# A nanobody against a DUF6894 protein from Devosia

The target was a DUF6894 domain-containing protein from Devosia, or possibly one domain of it: MPKFTFETQRSDEETEPDFVTGEFDTVEHARREANQAFHEMAMDVRPSAELSTVRVTVKDDQGRIVARRVARFEAEDINP

The starting binder was a nanobody (VHH): QVQLQESGGGLVQAGGSLRLSCAASGSTDRLNIMGWYRQAPGKLRELVAAINRRGSTVYADSVKGRFTISRDNAKNTVYLQMNSLKAEDTAVYYCNAERHQVLDIESYWGQGTQVTVSS

Co-folded model of the target and the binder:
Amino acid sequence: MPKFTFETQRSDEETEPDFVTGEFDTVEHARREANQAFHEMAMDVRPSAELSTVRVTVKDDQGRIVARRVARFEAEDINP
Amino acid sequence: QVQLQESGGGLVQAGGSLRLSCAASGSTDRLNIMGWYRQAPGKLRELVAAINRRGSTVYADSVKGRFTISRDNAKNTVYLQMNSLKAEDTAVYYCNAERHQVLDIESYWGQGTQVTVSS
């Protein structure tokens, strides 16, 4: 089965990307797994975090990016 | 801009070893992921190994146990120690580096270095 690399990055710009591989029969299946991983990571972000990011990037075995999921969480106190 | 310079390729007997190096210019830049891909004649390019700045690694199944990727963050240099080489490892080996920005990934490639494994 084709092998994909999942690169994950969390919280801030100083956090190093982590990665794991998985075998999936199709790119579409790998994209669904990326959605699941992305959802789980986003749920772990603290609601009060002023600036946080979550990214999941999927590469095929040729190094081509076939999916990217990104969320940026911002909070701002407004003083009237 | 990042420039990648590979070295260490060449002709080697089956069962032998080679060590590839790839140095990045612009050593003050952060390069989050560095790695090696290879392409044999008539085949698609394939991932060989990749490493992040903390030393976490991934390998192609075909090279696990024989190849070791490492990096020197101070020198922005990545290495590939290739042991127990086989004819099937004959390919052009390309260095790759990525800088991960908030919304973008900058990807850089070297020109490649030939590795030829003779029986």

Numbering is sequential along each chain and follows no antibody scheme. The site spanned several target strands and adjoining loops. The binder's CDR1 and CDR2 lay against target Phe19 and the acidic Glu7, Glu16 and Asp18. CDR3 reached target Arg55 and Lys59, while the framework met the target loop from Asp61 to Gly63. All structures and changes in binding described here were computed, and none was measured. Each variant was made from the incumbent, the best design up to that point.

1. The edit V58L lengthened a CDR2 side chain that rested on target Phe19 and Thr21. Predicted affinity was essentially unchanged, and the starting design remained the incumbent. Leucine kept the same partners, while binder Arg30 and Tyr59 lost hydrogen bonds to the target. The extra carbon apparently offered no net benefit.

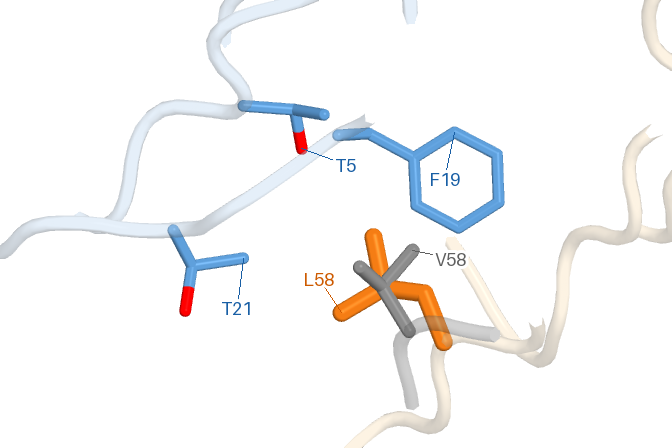
V58L is shown beside target Thr5, Phe19 and Thr21, with the old side chain gray, the new one orange and target residues blue. Only one of the repeated predictions is pictured each time, with dashes for its possible hydrogen bonds; the text follows the consensus of the predictions, so the two can differ.

2. T57P altered a CDR2 residue that grazed target Phe19, and H100G removed a CDR3 side chain that hydrogen-bonded to target Glu7 and lay against Pro17. The variant was far inferior by the score and was dropped. It could not be placed reliably on the target. Proline restricts a backbone and glycine loosens it, so either edit may have disturbed a binding loop.

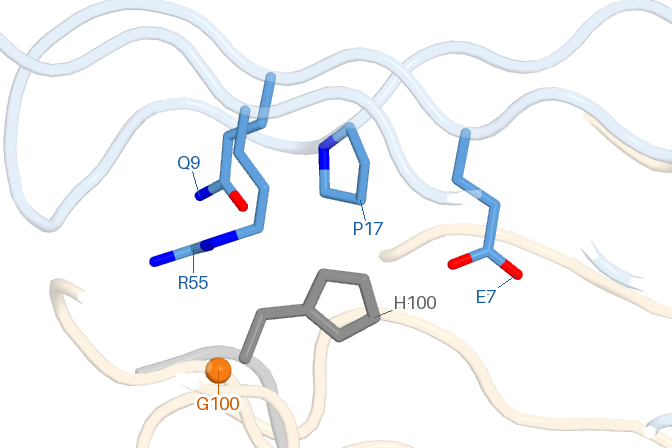
H100G is shown with target Glu7, Pro17 and Arg55.

3. E98Y and V102Y brought tyrosines into CDR3. Binder Glu98 had formed a salt bridge with target Lys59, close to the like charge of Glu7. Binder Val102 had touched target Glu13 and bonded through its backbone to Arg55. Predicted affinity was much lower, and neither edit was kept. No dependable pose emerged, leaving the lost charge and the added bulk both plausible causes.

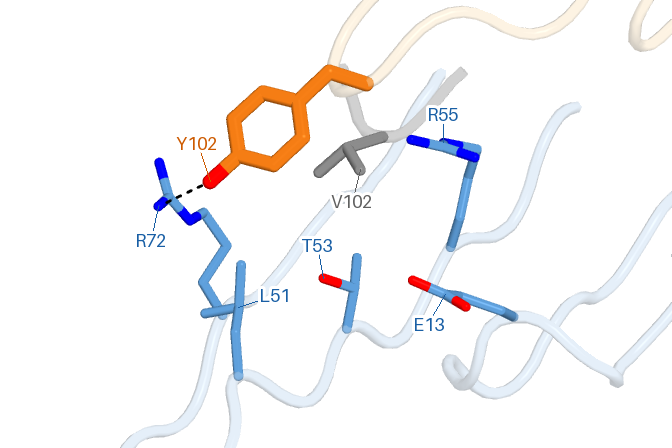
V102Y is shown with target Glu13, Thr53, Arg55 and Arg72.

4. L103W enlarged a CDR3 residue that only brushed target Arg55, Arg68 and Val70. Predicted affinity was higher, and this variant became the incumbent. The tryptophan lay on target Val70 and Arg72, with its backbone hydrogen-bonded to Arg68. Binder Val102 and Ile105 also gained packing, against target Arg72 and Ile65 respectively. The broad indole probably covered surface that leucine could scarcely reach.

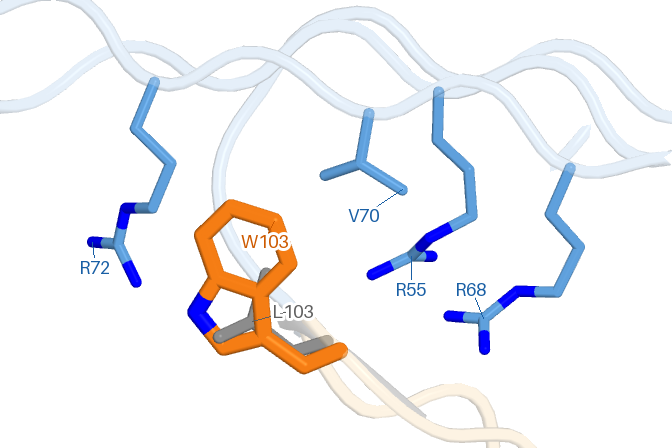
L103W is shown with target Arg68, Val70 and Arg72.

5. R53D reversed the charge of a CDR2 residue paired with target Glu16, and E98D shortened the acid lying near target Lys59 and Glu7. Superior by the score, the variant took over as incumbent. Binder Asp53 had no steady contact, whereas Asp98 kept the Lys59 salt bridge without approaching Glu7. That glutamate now bonded to binder Asn52 and Arg54. Relief of charge repulsion may have helped, although the edits were not tested separately.

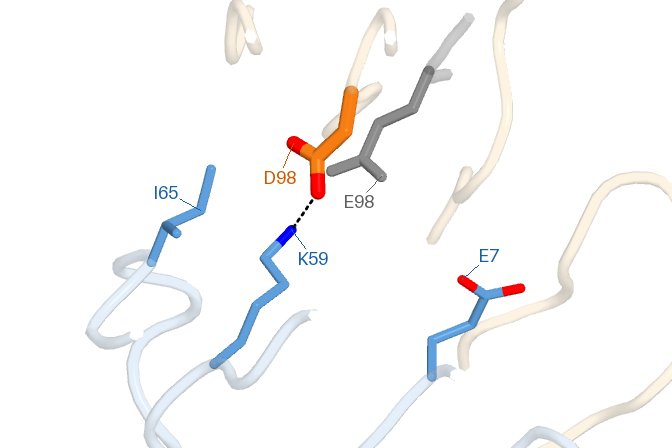
E98D is shown with target Glu7, Lys59 and Ile65.

6. S56G removed a CDR2 side chain that hydrogen-bonded to target Asp18 and touched Phe19, while D104E extended a CDR3 residue at the fringe of target Arg68. The pair gave much lower predicted affinity and was discarded. Binder Glu104 gained a backbone bond to Arg68, but Gly56 made little contact, and binder Arg54 lost its salt bridge to target Glu7. The serine hydroxyl may have helped organize this polar patch.

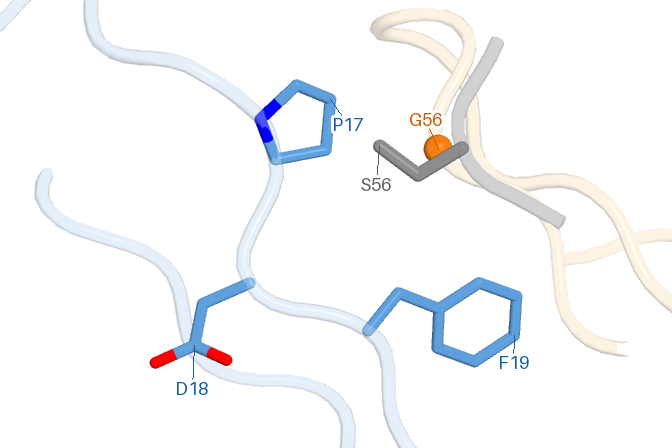
S56G is shown with target Pro17, Asp18 and Phe19.

7. In CDR1, I33S replaced an isoleucine nestled against target Glu7 and Phe19. By the score the result was far inferior, so isoleucine stayed. The model found no convincing arrangement of the complex. A small polar side chain presumably could not supply the same nonpolar cover for the phenylalanine ring.

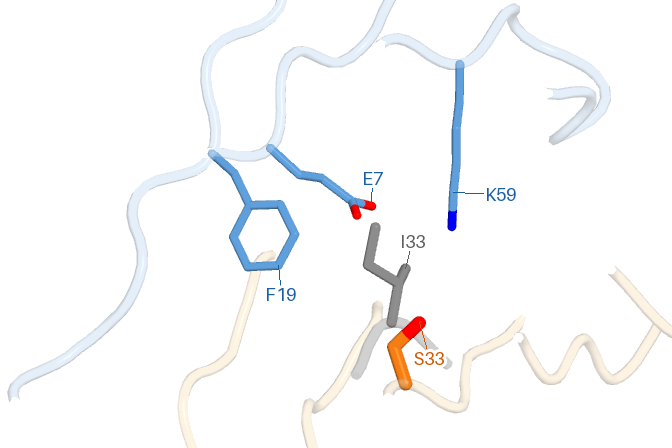
I33S is shown with target Glu7, Phe19 and Lys59.

8. T57L changed the threonine skirting target Phe19, and D98E restored the longer acid opposite target Lys59. Predicted affinity was far lower, and the incumbent stood. The pose was too uncertain to interpret. Earlier designs had docked with Glu98, so that residue did not by itself rule out a modelled complex.

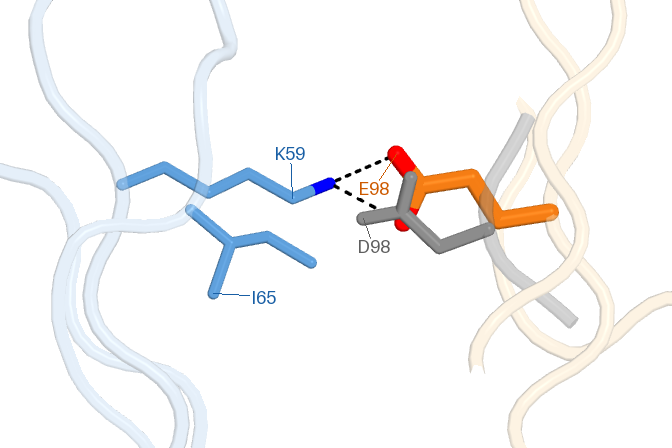
D98E is shown with target Lys59 and Ile65.

9. I51Q and H100Q introduced glutamines into CDR2 and CDR3. Binder Ile51 had hardly touched target Phe19, and His100 by now lay against target Arg55 and hydrogen-bonded to it. The variant had higher predicted affinity, and both edits were carried forward. Gln51 remained peripheral, while Gln100 bonded to target Arg68. A flexible amide suits an arginine's hydrogen-bond donors and may explain the gain, though an indirect effect of Gln51 could not be excluded.

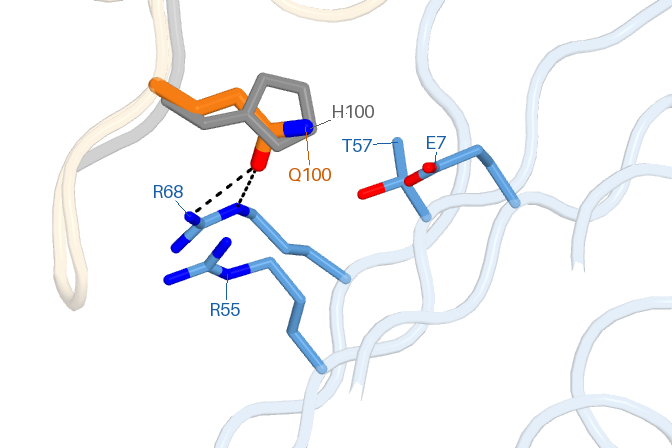
H100Q is shown with target Arg55, Thr57 and Arg68.

10. D98E lengthened the partner of target Lys59, this time alongside I105V, which trimmed a CDR3 residue seated on target Ile65 and Arg68. This combination proved far inferior by the score and was set aside. Both new residues kept those partners, yet binder Asn32 and Asn52 lost their hydrogen bonds to target Glu7. The longer acid may have unsettled that neighborhood, or valine may have packed less fully.

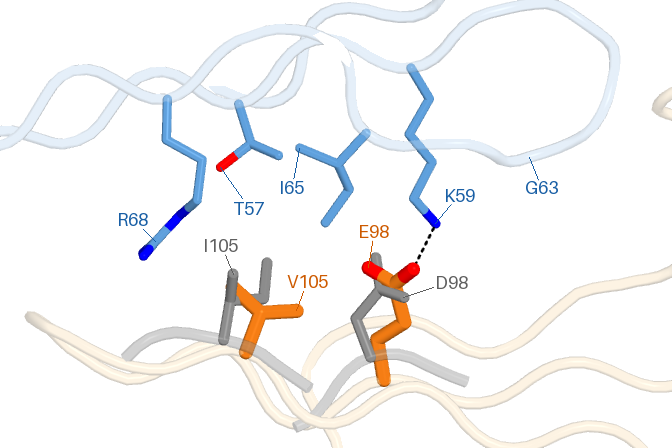
I105V and D98E are shown with target Lys59, Ile65 and Arg68.

11. Q51V changed a residue on the margin of target Phe19. V102D charged one that touched target Thr53 and bonded through its backbone to Arg68. Predicted affinity stayed about level, and the incumbent was retained. Binder Val51 remained marginal, and Asp102 formed a salt bridge with target Arg72. Binder Trp103 regained a backbone bond to Arg68 as Gln100 and Gln101 lost their bonds to it, so gains and losses may have cancelled.

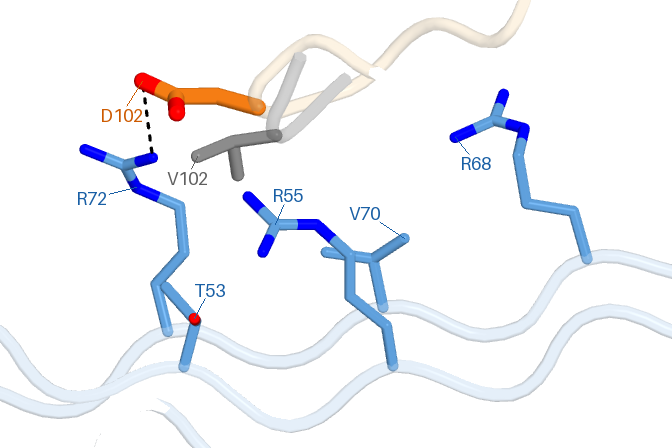
V102D is shown with target Thr53, Arg68 and Arg72.

12. N52L replaced a CDR2 amide that hydrogen-bonded to target Glu7 and Asp18 and leaned on Phe19. With it, D98N neutralized the partner of target Lys59. Much lower predicted affinity ruled the variant out. No reliable pose was obtained, but each edit removed chemistry suited to a charged target residue, and either could have been responsible.

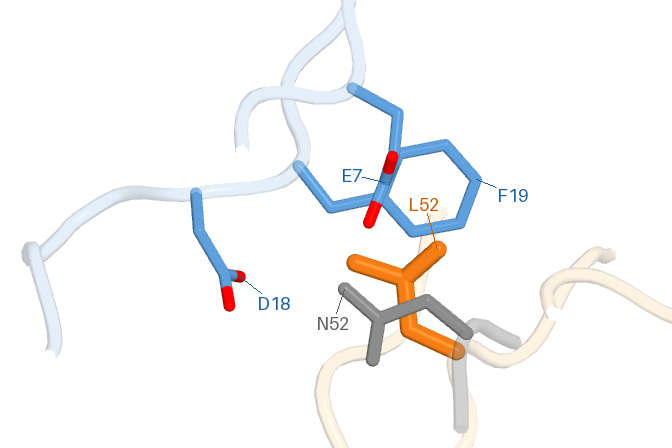
N52L is laid onto the earlier design's pose, beside target Glu7, Asp18 and Phe19.

13. R54L exchanged a CDR2 arginine that formed salt bridges with target Glu7 and Asp18, bonded to the Thr8 backbone and touched Gln9. The variant was far inferior by the score, and arginine was kept. Leucine merely rested on target Pro17. Binder Asn52 and Ser56 lost their bonds to Asp18, as did Gln100 to target Arg68. The positive charge appeared to anchor a wider polar network.

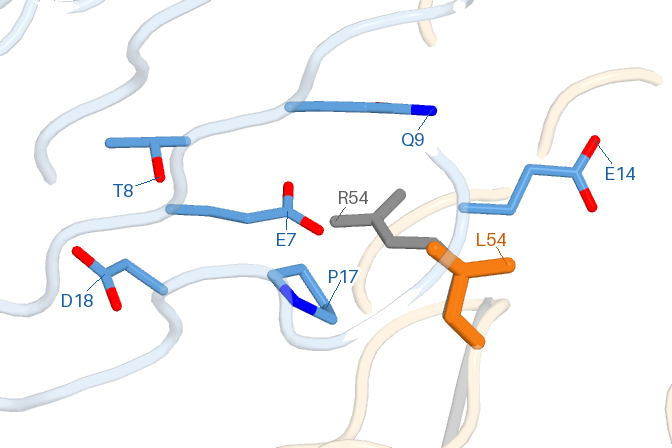
R54L is shown with target Glu7, Thr8, Gln9, Pro17 and Asp18.

14. R54M put a long, neutral side chain in place of the same partner of target Glu7 and Asp18. S107T added a methyl group to a CDR3 residue in faint contact with target Lys59 and Ile65. Predicted affinity was much lower, leaving the incumbent in place. The binding mode was unresolved, though variant 13 suggested that losing the arginine was sufficient explanation.

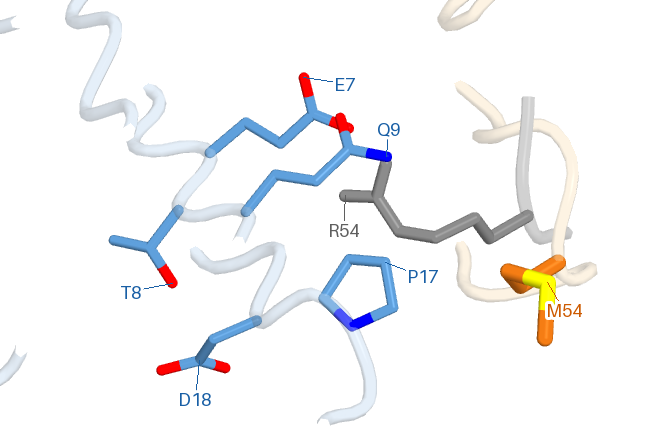
R54M is shown with target Glu7, Thr8, Gln9 and Asp18.

15. I105R placed a positive charge where isoleucine had lain against target Ile65 and Arg68. The score judged it far inferior, and it went no further. Although no trustworthy pose was available, a long cation would be expected to fit poorly on a nonpolar patch beside another arginine.

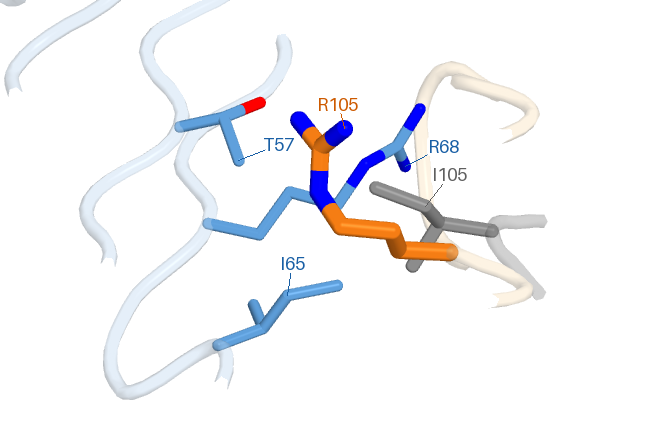
I105R is laid onto the earlier design's pose, beside target Thr57, Ile65 and Arg68.

16. I33H altered the residue covering target Glu7 and Phe19, while R54A truncated the arginine bridging target Glu7 and Asp18. Predicted affinity fell far below the incumbent's, and both edits were abandoned. The histidine still touched Phe19 and hydrogen-bonded to target Glu7 and Lys59. Alanine reached only target Pro17, however, and binder Asn52 lost its bonds to Glu7 and Asp18. The histidine's new bonds apparently could not make up for the arginine.

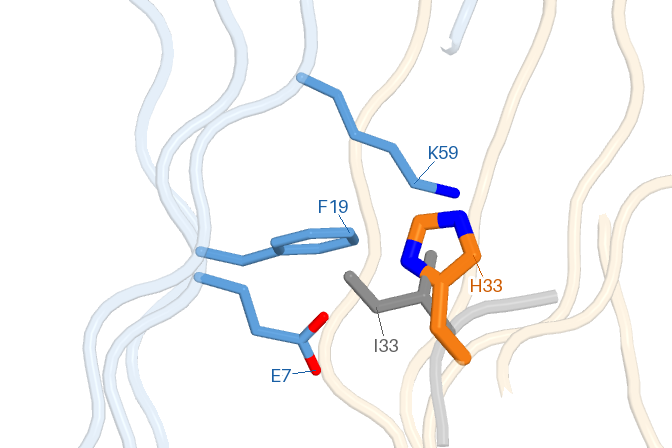
I33H is shown with target Glu7, Phe19 and Lys59.

17. Q101W set an indole on a CDR3 residue whose backbone hydrogen-bonded to target Arg68. The variant was greatly inferior by the score, so glutamine remained. With no settled pose, contacts could not explain the loss. The bulky ring may have kept the loop from lying along the target strand.

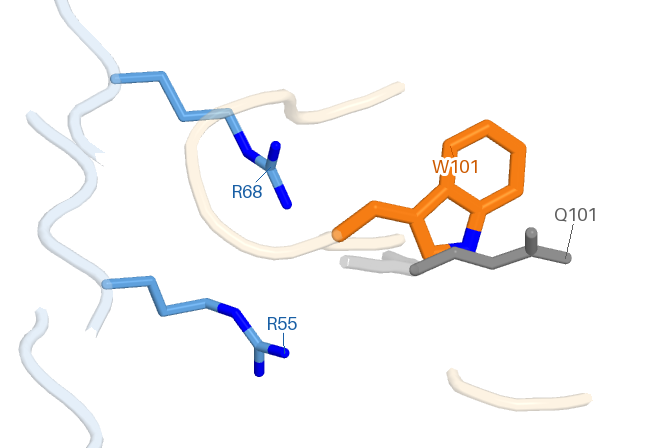
Q101W is laid onto the earlier design's pose, beside target Arg55 and Arg68.

18. I105L moved the branch point of the side chain on target Ile65 and Arg68, and S107R enlarged the serine that skimmed target Lys59 and Ile65. Predicted affinity was far lower, and the incumbent held. The complex could not be modelled with confidence. Repulsion between the new arginine and Lys59 was one possible cause, and leucine's different shape another.

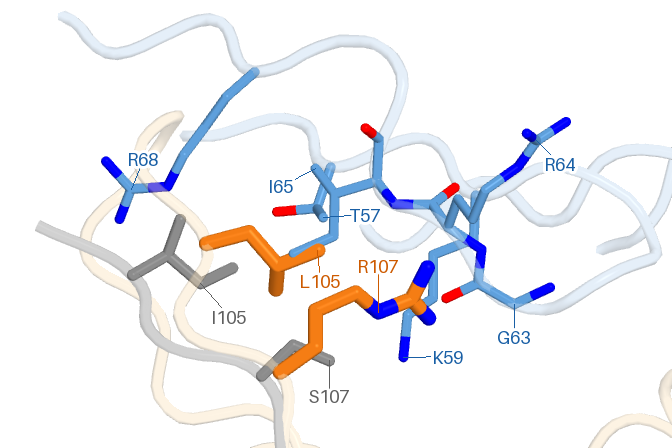
S107R and I105L are laid onto the earlier design's pose, beside target Lys59, Arg64, Ile65 and Arg68.

The best design overall was variant 9, which carried I51Q, R53D, E98D, H100Q and L103W and had much higher predicted affinity than the start.

Its sequence was: QVQLQESGGGLVQAGGSLRLSCAASGSTDRLNIMGWYRQAPGKLRELVAAQNDRGSTVYADSVKGRFTISRDNAKNTVYLQMNSLKAEDTAVYYCNADRQQVWDIESYWGQGTQVTVSS

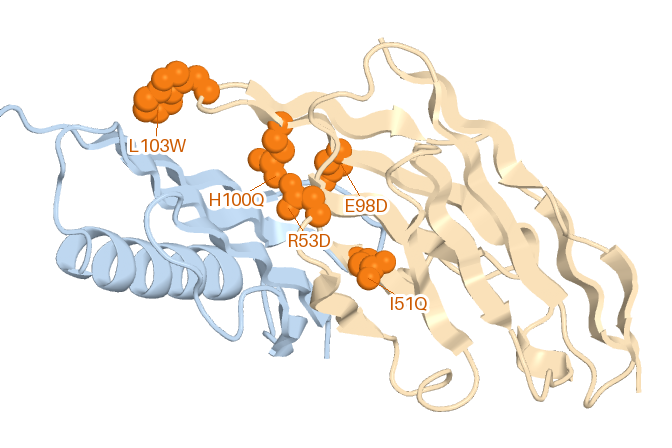
The whole final complex is shown with the target pale blue, the binder pale orange and the side chains that differ from the start as orange spheres.

The predictions favored a binder that matched both an acidic and a basic region of this target. Target Glu7 and Asp18 were best met by arginine at binder position 54, supported by small hydrogen-bond donors at 32, 52 and 56. Target Phe19 suited nonpolar cover from binder Ile33, Ala50 and either valine or leucine at 58. The binder's framework also held the target loop from Asp61 to Gly63, though no edit tested those contacts.

On the basic side, the favored CDR3 offered aspartate at 98 to target Lys59, and glutamine at 100 plus backbone hydrogen bonds to target Arg68. Both side chains arrived in paired edits. The clearest single gain came from tryptophan at 103, spread over target Val70 and Arg72, while isoleucine at 105 covered target Ile65. Binder positions 51 and 102 tolerated a joint change. The predictions argued against neutral residues at 54, serine at 33, tryptophan at 101 and arginine at 105, and, less conclusively, against lengthening or neutralizing the acid at 98.